# Fitting a nanobody to the active-site face of bacterial thioredoxin

A tryptophan sits directly before the Cys-Gly-Pro-Cys motif of bacterial thioredoxin, offering a binder a broad aromatic surface. This nanobody (VHH) was modelled against that tryptophan and the surrounding loops. All structures and outcomes here came from a structure prediction model, and real binding may differ.

Target sequence: MGQLTQITDAVFETEISGDTPVLVDFWAEWCGPCRMVAPVLEQIAVEQSGRIRIVKLNVDENQHTPMHFGVTGIPTMILFKDGQMVERIVGFLPKPQLLKRLEPHLPAVEATEAARKTA

Starting nanobody: QVKLEESGGGLVQAGGSLRLSCAASGRTFSIKAMGWFRQTPGKERELVAAISRSSGITHYADSVKGRFTISRDNAKSTVYLQMNSLKPEDTAVYYCAAPVKGDDFDYWGPGTQVTVSS

Here is the predicted structure of the unmutated complex.
Amino acid sequence: MGQLTQITDAVFETEISGDTPVLVDFWAEWCGPCRMVAPVLEQIAVEQSGRIRIVKLNVDENQHTPMHFGVTGIPTMILFKDGQMVERIVGFLPKPQLLKRLEPHLPAVEATEAARKTA
Amino acid sequence: QVKLEESGGGLVQAGGSLRLSCAASGRTFSIKAMGWFRQTPGKERELVAAISRSSGITHYADSVKGRFTISRDNAKSTVYLQMNSLKPEDTAVYYCAAPVKGDDFDYWGPGTQVTVSS
Repeated sequence: MGQLTQITDAVFETEISGDTPVLVDFWAEWCGPCRMVAPVLEQIAVEQSGRIRIVKLNVDENQHTPMHFGVTGIPTMILFKDGQMVERIVGFLPKPQLLKRLEPHLPAVEATEAARKTA
Repeated sequence: QVKLEESGGGLVQAGGSLRLSCAASGRTFSIKAMGWFRQTPGKERELVAAISRSSGITHYADSVKGRFTISRDNAKSTVYLQMNSLKPEDTAVYYCAAPVKGDDFDYWGPGTQVTVSS
């Protein structure tokens, strides 16, 4: 299913330290537009499996990470590559525009990963 | 229970400003966030702005970004909506709301009319 992993302040540094770029979705339960972002991110996570990890961080339950990266409004998405912020997206973007912002930072597509999209 | 009451609505000329207030009373410690919605006749309520009680992190509708500012006073269990550069399309009933039992806004004030004349 397309549910995204939720992470916390405690595990954040480990989660962004891998070889795969990590998109972190900063959200809260009271944020209706954040809930509109979720299905778009779920589609991207399936379609781009192996090229990107997509995780969520609830800003009401985890306040250190948002403060550290200057997140003052939601929805906000930050793409990390090699532990460094390479893209910041504030507000909702439709899937094509979101992919356009992410694509320059992702590793090349492999044929086997494209096949997983239909599972 | 939680009770929400808005104030500060009224008539204002285009380009003008208004400041709305929403006071919460009752079991206010359970409030995670407070927000403002607005509604014109025949349309669904739309979220205008919201603010987290704990973090102060906000959300604004695109139509009001840069013109409206939400703020809070946790000691008074009150949120404010400063509305600047008002346009006739901002005319609506403005509702204060809070998510108390879940992730949806489930407690609502009675609303306050804002009318922006051209």

Numbering runs sequentially along each chain, not by an antibody scheme. In the starting model, the binder's Ala33 (CDR1), Ala50 and Ser52 (CDR2) and Phe105 (CDR3) surrounded target Trp30. Each mutant was compared with the parent sequence, meaning the best design up to that point.

## F105Y

By the model's reckoning, the F105Y mutant was a stronger binder than the parent sequence. Phe105 had packed against target Trp30, while Tyr105 hydrogen-bonded to that residue's backbone. Binder Leu47, in the framework, also gained contact with target Pro33, and binder His59 with target Cys31. Tyrosine keeps the ring and adds a hydroxyl, which probably suited a spot with backbone within reach. The edit was carried forward.

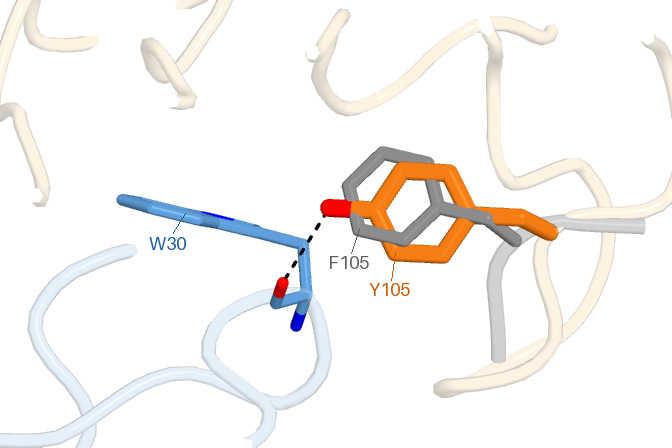
F105Y beside target Trp30, with the old side chain in gray, the new one in orange and target residues in blue. These views use one predicted model apiece and draw its polar contacts as dashes; the text counts only contacts that most of the models share.

## S55A and D103Q

Together, S55A and D103Q sharply weakened predicted affinity. In CDR3, Asp103 had formed a salt bridge with target Arg35, whereas neutral Gln103 kept only the contact with target Glu29. In CDR2, Ala55 lost the serine's light touch on target Asp60 and Gln63, and binder Ser52 lost its hydrogen bond to Asp60. This mutant alone could not show which loss mattered.

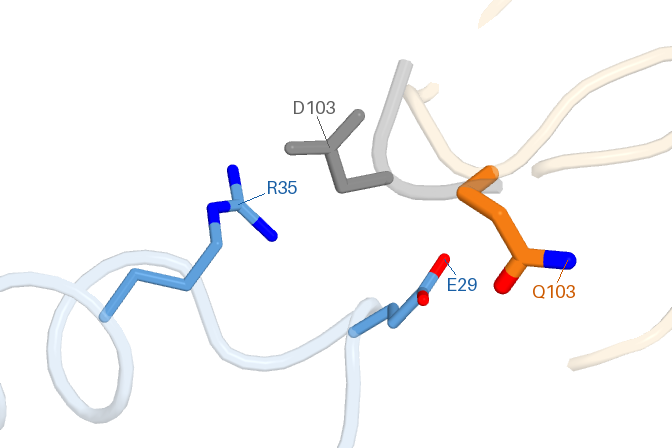
D103Q with target Glu29 and Arg35.

## T58F, P99G and Y105L

T58F, P99G and Y105L rendered the binder far less potent in the prediction, with no reliable placement on the target. Thr58 in CDR2 had paired its backbone with target Thr72 and Ile74, and Pro99 in CDR3 had grazed target Trp30. Leucine could not supply the Tyr105 hydroxyl, and glycine may have loosened CDR3, but neither effect was isolated.

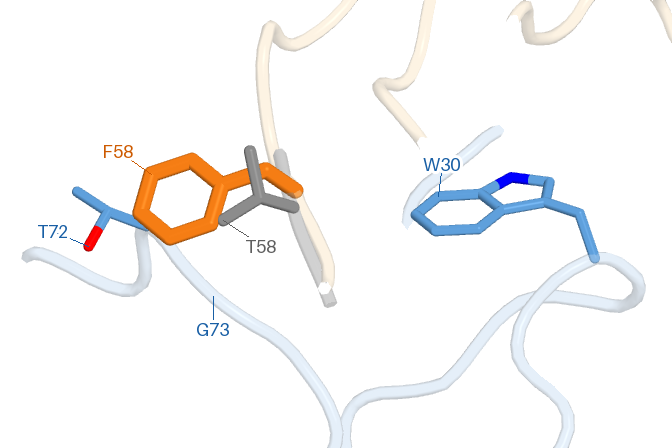
T58F with target Trp30, Thr72 and Gly73.

## S54L, G56Y and I57R

The model rated the S54L, G56Y and I57R mutant far below the parent sequence and could not dock it convincingly. Ser54 and Gly56 had made only marginal contacts, but Ile57 had nestled against target Val59, Thr72, Gly73 and Ile74. Pushing a long, charged arginine into that largely nonpolar patch was a plausible cause, although all three edits enlarged CDR2.

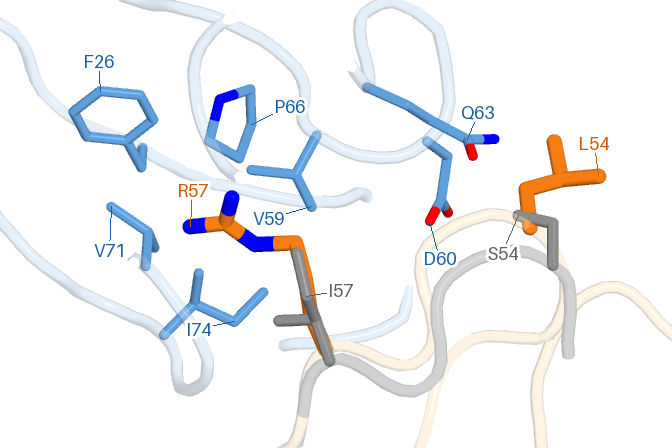
I57R and S54L laid onto the earlier design's pose, near target residues including Val59, Asp60, Gln63 and Ile74.

## A50G and S52Q

Predicted affinity fell steeply with A50G and S52Q, and the binding pose became uncertain. Both original residues had lain against target Trp30, with Ser52 also hydrogen-bonding to target Asp60. Glycine removed a packing methyl, and glutamine may have been too long to serve the same two partners.

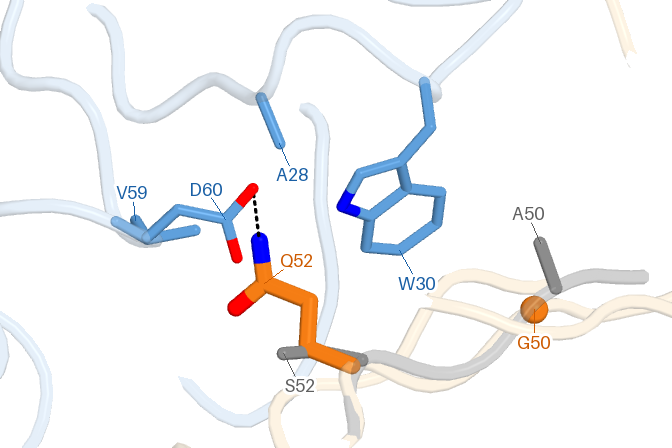
S52Q and A50G with target Ala28, Trp30, Val59 and Asp60.

## P99V

P99V left the binder neither more nor less potent in the model. Valine packed against target Trp30, which proline had only brushed, but the closer contact brought no clear benefit. The parent sequence kept Pro99.

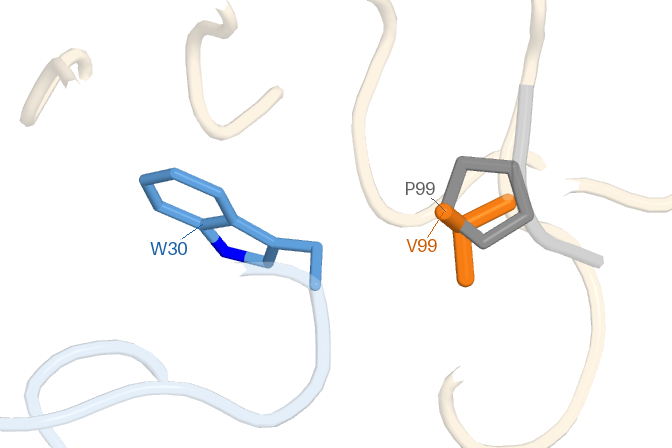
P99V beside target Trp30.

## A33Y, S55Y and Y105L

As modelled, the A33Y, S55Y and Y105L mutant was a much weaker binder, without a dependable pose. Binder Ala33 had packed against target Trp30, and Ser55 had sat near target Asp60 and Gln63. Tyrosines may have crowded either place, while Leu105 gave up the group that bonded to the Trp30 backbone.

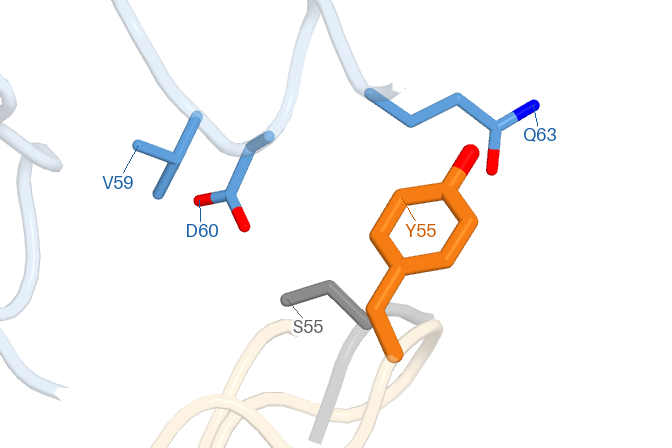
S55Y with target Val59, Asp60 and Gln63.

## A50Y, S52T and D103G

A50Y, S52T and D103G greatly reduced expected affinity, and the model settled on no trustworthy complex. The first two edits added bulk where small residues had met target Trp30. The third removed the carboxylate that had paired with target Arg35. Crowding at the tryptophan was a reasonable, but untested, explanation.

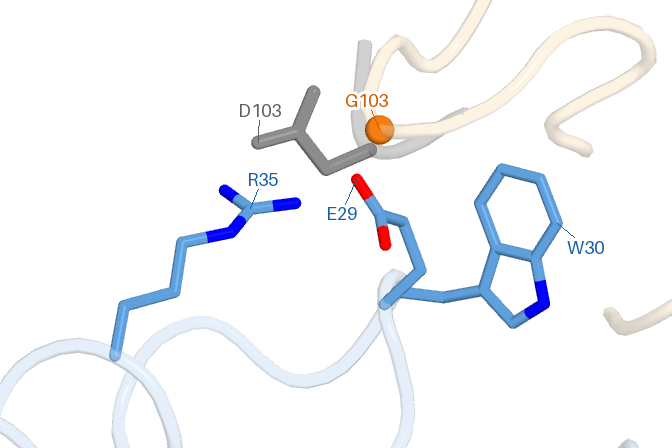
D103G with target Glu29, Trp30 and Arg35.

## S55A

S55A alone made the binder far less potent by prediction. Ala55 held no steady contact, and the bond from binder Ser52 to target Asp60 disappeared again. New packing between binder Ile57 and target Trp30 did not compensate. Although Ser55 had only skimmed the target, its hydroxyl probably helped organize CDR2 around Asp60. This edit could therefore have accounted for the earlier S55A and D103Q result by itself.

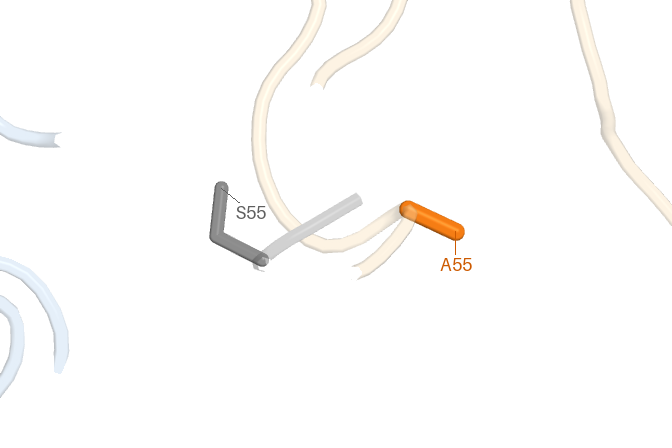
S55A, with the old binder laid onto the new pose and no target residue close enough to be drawn.

## A33W, S54R and T58Y

The A33W, S54R and T58Y mutant came out far weaker in the model, which could not place it with any certainty. Large side chains replaced small ones against target Trp30, near target Asp60 and beside target Thr72, respectively. Tryptophan at binder position 33 may have taken the space that Trp30 needed, but the three effects could not be separated.

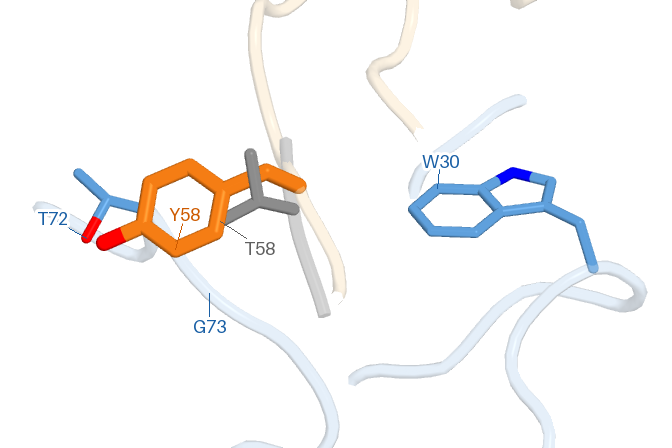
T58Y with target Trp30, Thr72 and Gly73.

## S52V, G56E and Y105H

Computed affinity dropped heavily with S52V, G56E and Y105H, and no credible pose emerged. Valine lacked the hydroxyl that Ser52 had offered target Asp60. Glu56 introduced a negative charge where glycine had grazed target Thr72, and His105 was probably too short to copy the tyrosine's bond to target Trp30.

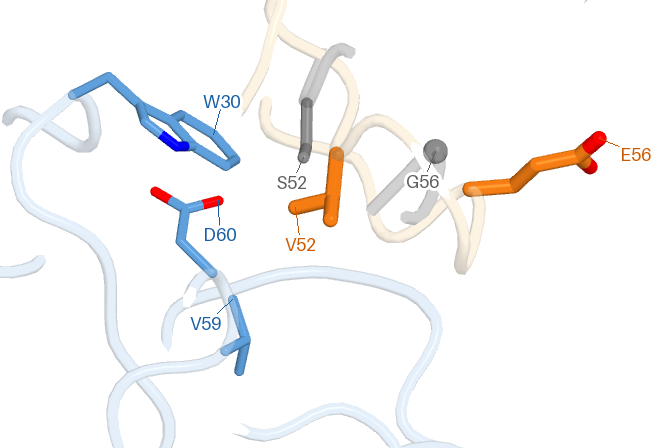
S52V and G56E with target Trp30, Val59 and Asp60.

## A50W

A50W rendered the modelled binder much less potent and left its pose unresolved. As a single edit, it gave direct evidence about position 50, where alanine had packed against target Trp30. That small side chain apparently left room for the target's ring, and a second indole likely competed for the same space.

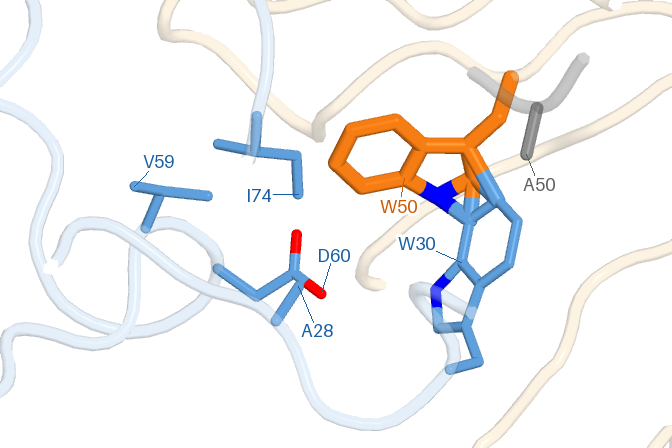
A50W with target Ala28, Trp30, Val59, Asp60 and Ile74.

## T58P, Y105W and D106Y

By the model's estimate, the T58P, Y105W and D106Y mutant bound about as well as the parent sequence. Pro58, lacking a backbone NH, kept the pairing with target Ile74 but merely packed on target Thr72. Trp105 only grazed target Trp30, and position 106 in CDR3 made no steady contact before or after.

Binder Ser54 and Ser55 gained hydrogen bonds to the backbone of target Asp60 and Val59, respectively, while binder Leu47, Ser52 and Ile57 each lost some packing. Gains and losses seemed to cancel, and the edits were not kept.

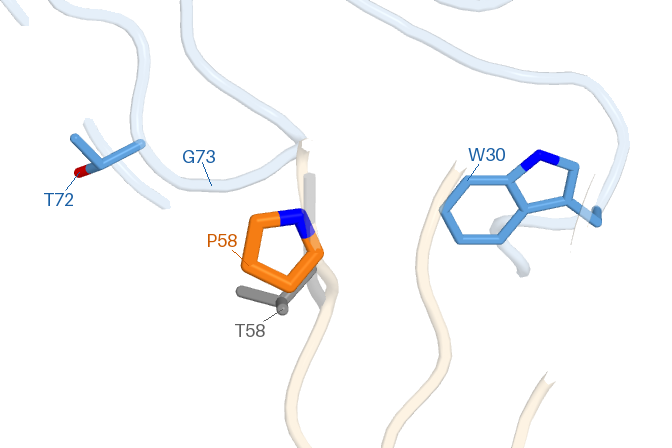
T58P with target Trp30, Thr72 and Gly73.

## S52R and Y105H

S52R and Y105H cut predicted affinity severely, leaving no convincing docked arrangement. Arginine might look like a good partner for target Asp60, but Ser52 had reached that residue while pressed against target Trp30, probably with little room to spare. His105 also removed the tyrosine hydroxyl, so arginine could not be blamed alone.

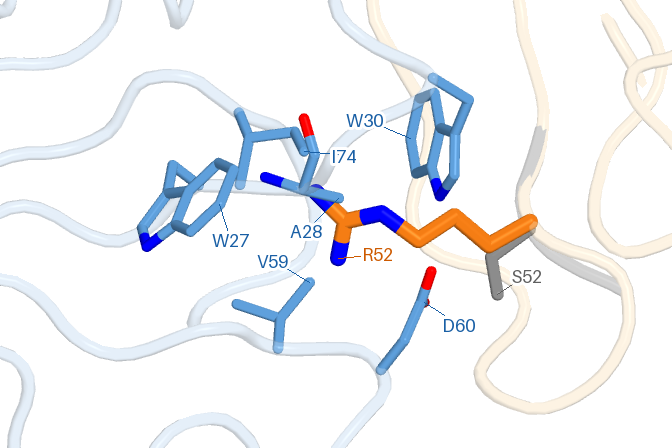
S52R laid onto the earlier design's pose, near target residues including Trp30, Val59 and Asp60.

## I57V and H59F

I57V and H59F made the binder more potent in the prediction. Val57 retained the packing on target Val59, Gly73 and Ile74 but let go of Thr72. Binder Phe59 gave up the histidine's hydrogen bond to the target Ile74 backbone and extended its packing from target Cys31 and Pro33 to Trp30 and Pro75. Binder Ser55 also gained a hydrogen bond to target Asp60 and packed on Gln63.

A nonpolar ring plausibly suited this proline-lined surface better than histidine, though the edits were not tested separately. Both were carried forward.

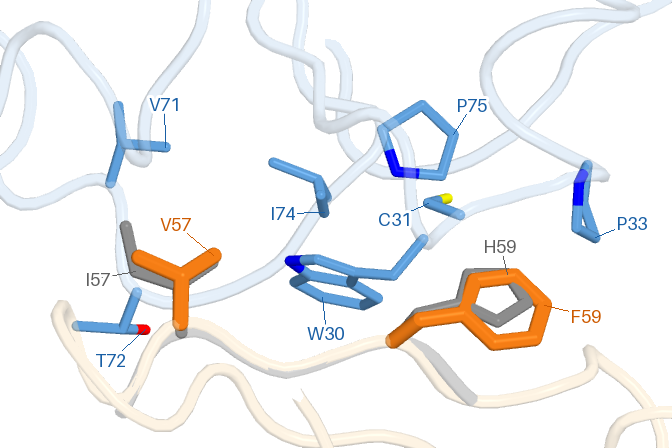
I57V and H59F with target residues including Trp30, Cys31, Pro33, Ile74 and Pro75.

## K32I, V57F and F59H

The model judged the K32I, V57F and F59H mutant a far weaker binder than the parent sequence. In CDR1, Ile32 lost the lysine's salt bridge to target Glu29. Phe57 left target Gly73 and Ile74 and reached Trp30, Pro66 and Thr72, while binder His59 returned to its old contacts. Both Ser52 and Ser55 of the binder lost their bonds to target Asp60, suggesting that the bulkier residue 57 may have displaced CDR2.

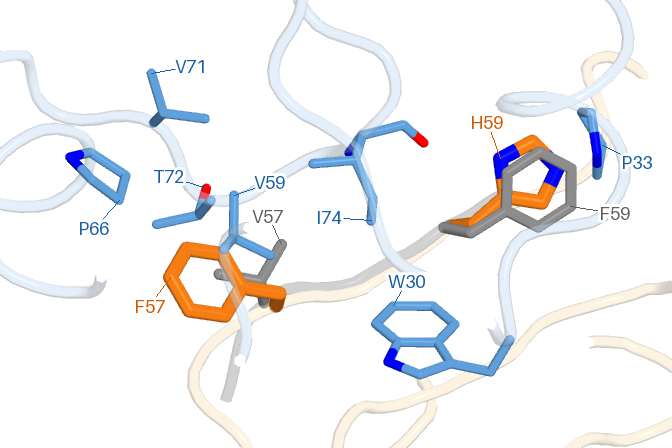
V57F and F59H with target residues including Trp30, Pro33, Val59, Pro66 and Ile74.

## T58W, G102K and D103E

T58W, G102K and D103E lowered expected affinity. Trp58 preserved the backbone pairing and added packing on target Thr72 and Gly73. In CDR3, Lys102 lost the glycine's faint contact with target Glu29, and Glu103 touched target Arg35 without a salt bridge. Binder Phe59 also slipped off target Trp30. The contacts did not single out a cause.

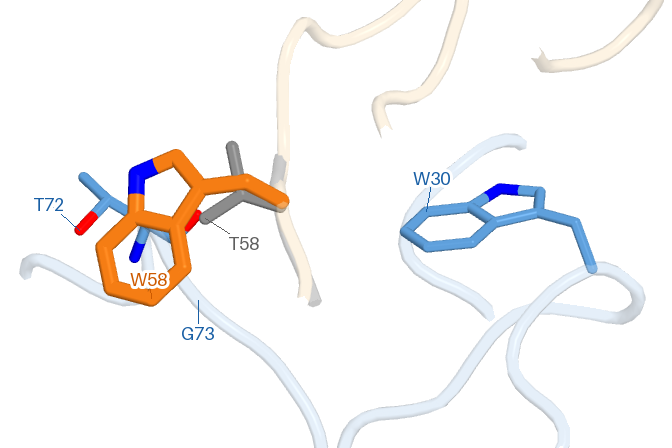
T58W with target Trp30, Thr72 and Gly73.

## S54I, P99T and D103E

S54I, P99T and D103E raised the binder's modelled potency. Ile54 packed against target Asp60, which serine had only skimmed, and Thr99 grazed target Trp30 much as proline had. Glu103 left target Arg35 for a contact with Glu29. Binder Gly102 gained a backbone-to-backbone hydrogen bond with Trp30, while binder Phe59 lost its packing there.

Replacing proline may have let CDR3 settle closer, but no edit could be credited individually. The Arg35 salt bridge was evidently dispensable in this setting. All three edits were carried forward.

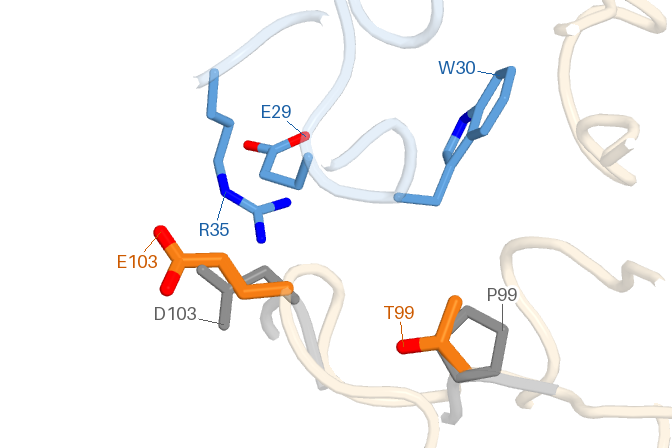
D103E and P99T with target Glu29, Trp30 and Arg35.

## Y105E

By the model's reckoning, the Y105E mutant was a weaker binder than the parent sequence. Tyr105 had both packed on target Trp30 and bonded to its backbone, whereas glutamate made no lasting contact. Binder Gly102 lost its bond to Trp30, and binder Phe59 left target Cys31. A regained salt bridge from binder Lys32 to target Glu29 did not make up for this, suggesting that the tyrosine helped seat neighbouring residues too.

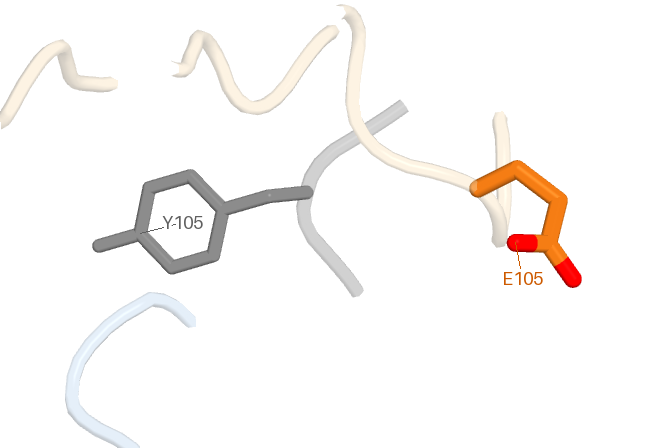
Y105E, with the old binder laid onto the new pose and no target residue near enough to be drawn.

## What this target wants from a binder

The best design carried S54I, I57V, H59F, P99T, D103E and F105Y. It was predicted to bind far better than the starting nanobody, with a confidently modelled interface.

Final sequence: QVKLEESGGGLVQAGGSLRLSCAASGRTFSIKAMGWFRQTPGKERELVAAISRISGVTFYADSVKGRFTISRDNAKSTVYLQMNSLKPEDTAVYYCAATVKGEDYDYWGPGTQVTVSS

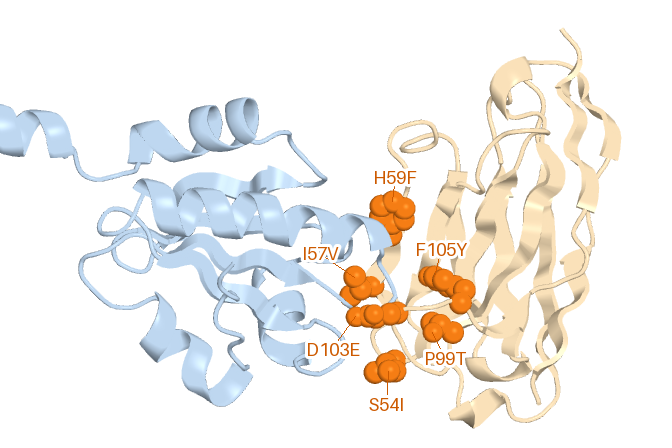
The whole final complex, with the target in pale blue, the binder in pale orange and the side chains that differ from the start as orange spheres.

The predictions favored a cradle for target Trp30, made of the binder's small Ala33, Ala50 and Ser52 and an aromatic residue at 105, preferably tyrosine. Near target Asp60, they favored serines at binder positions 52 and 55, with the clearest evidence for 55.

The favored CDR2 also placed a compact aliphatic residue at 57 against target Val59 and Ile74, and phenylalanine at 59 against target Cys31, Pro33 and Pro75. Between them, binder position 58 worked through its backbone, pairing with target Thr72 and Ile74. Positions 54, 99 and 103 allowed some variation, and a salt bridge to target Arg35 was optional.

The clearest things to avoid, according to the model, were tryptophan at binder position 50, alanine at 55 and glutamate at 105. Bulky residues at 33, 52 and 57 also fared badly, though only ever alongside other edits.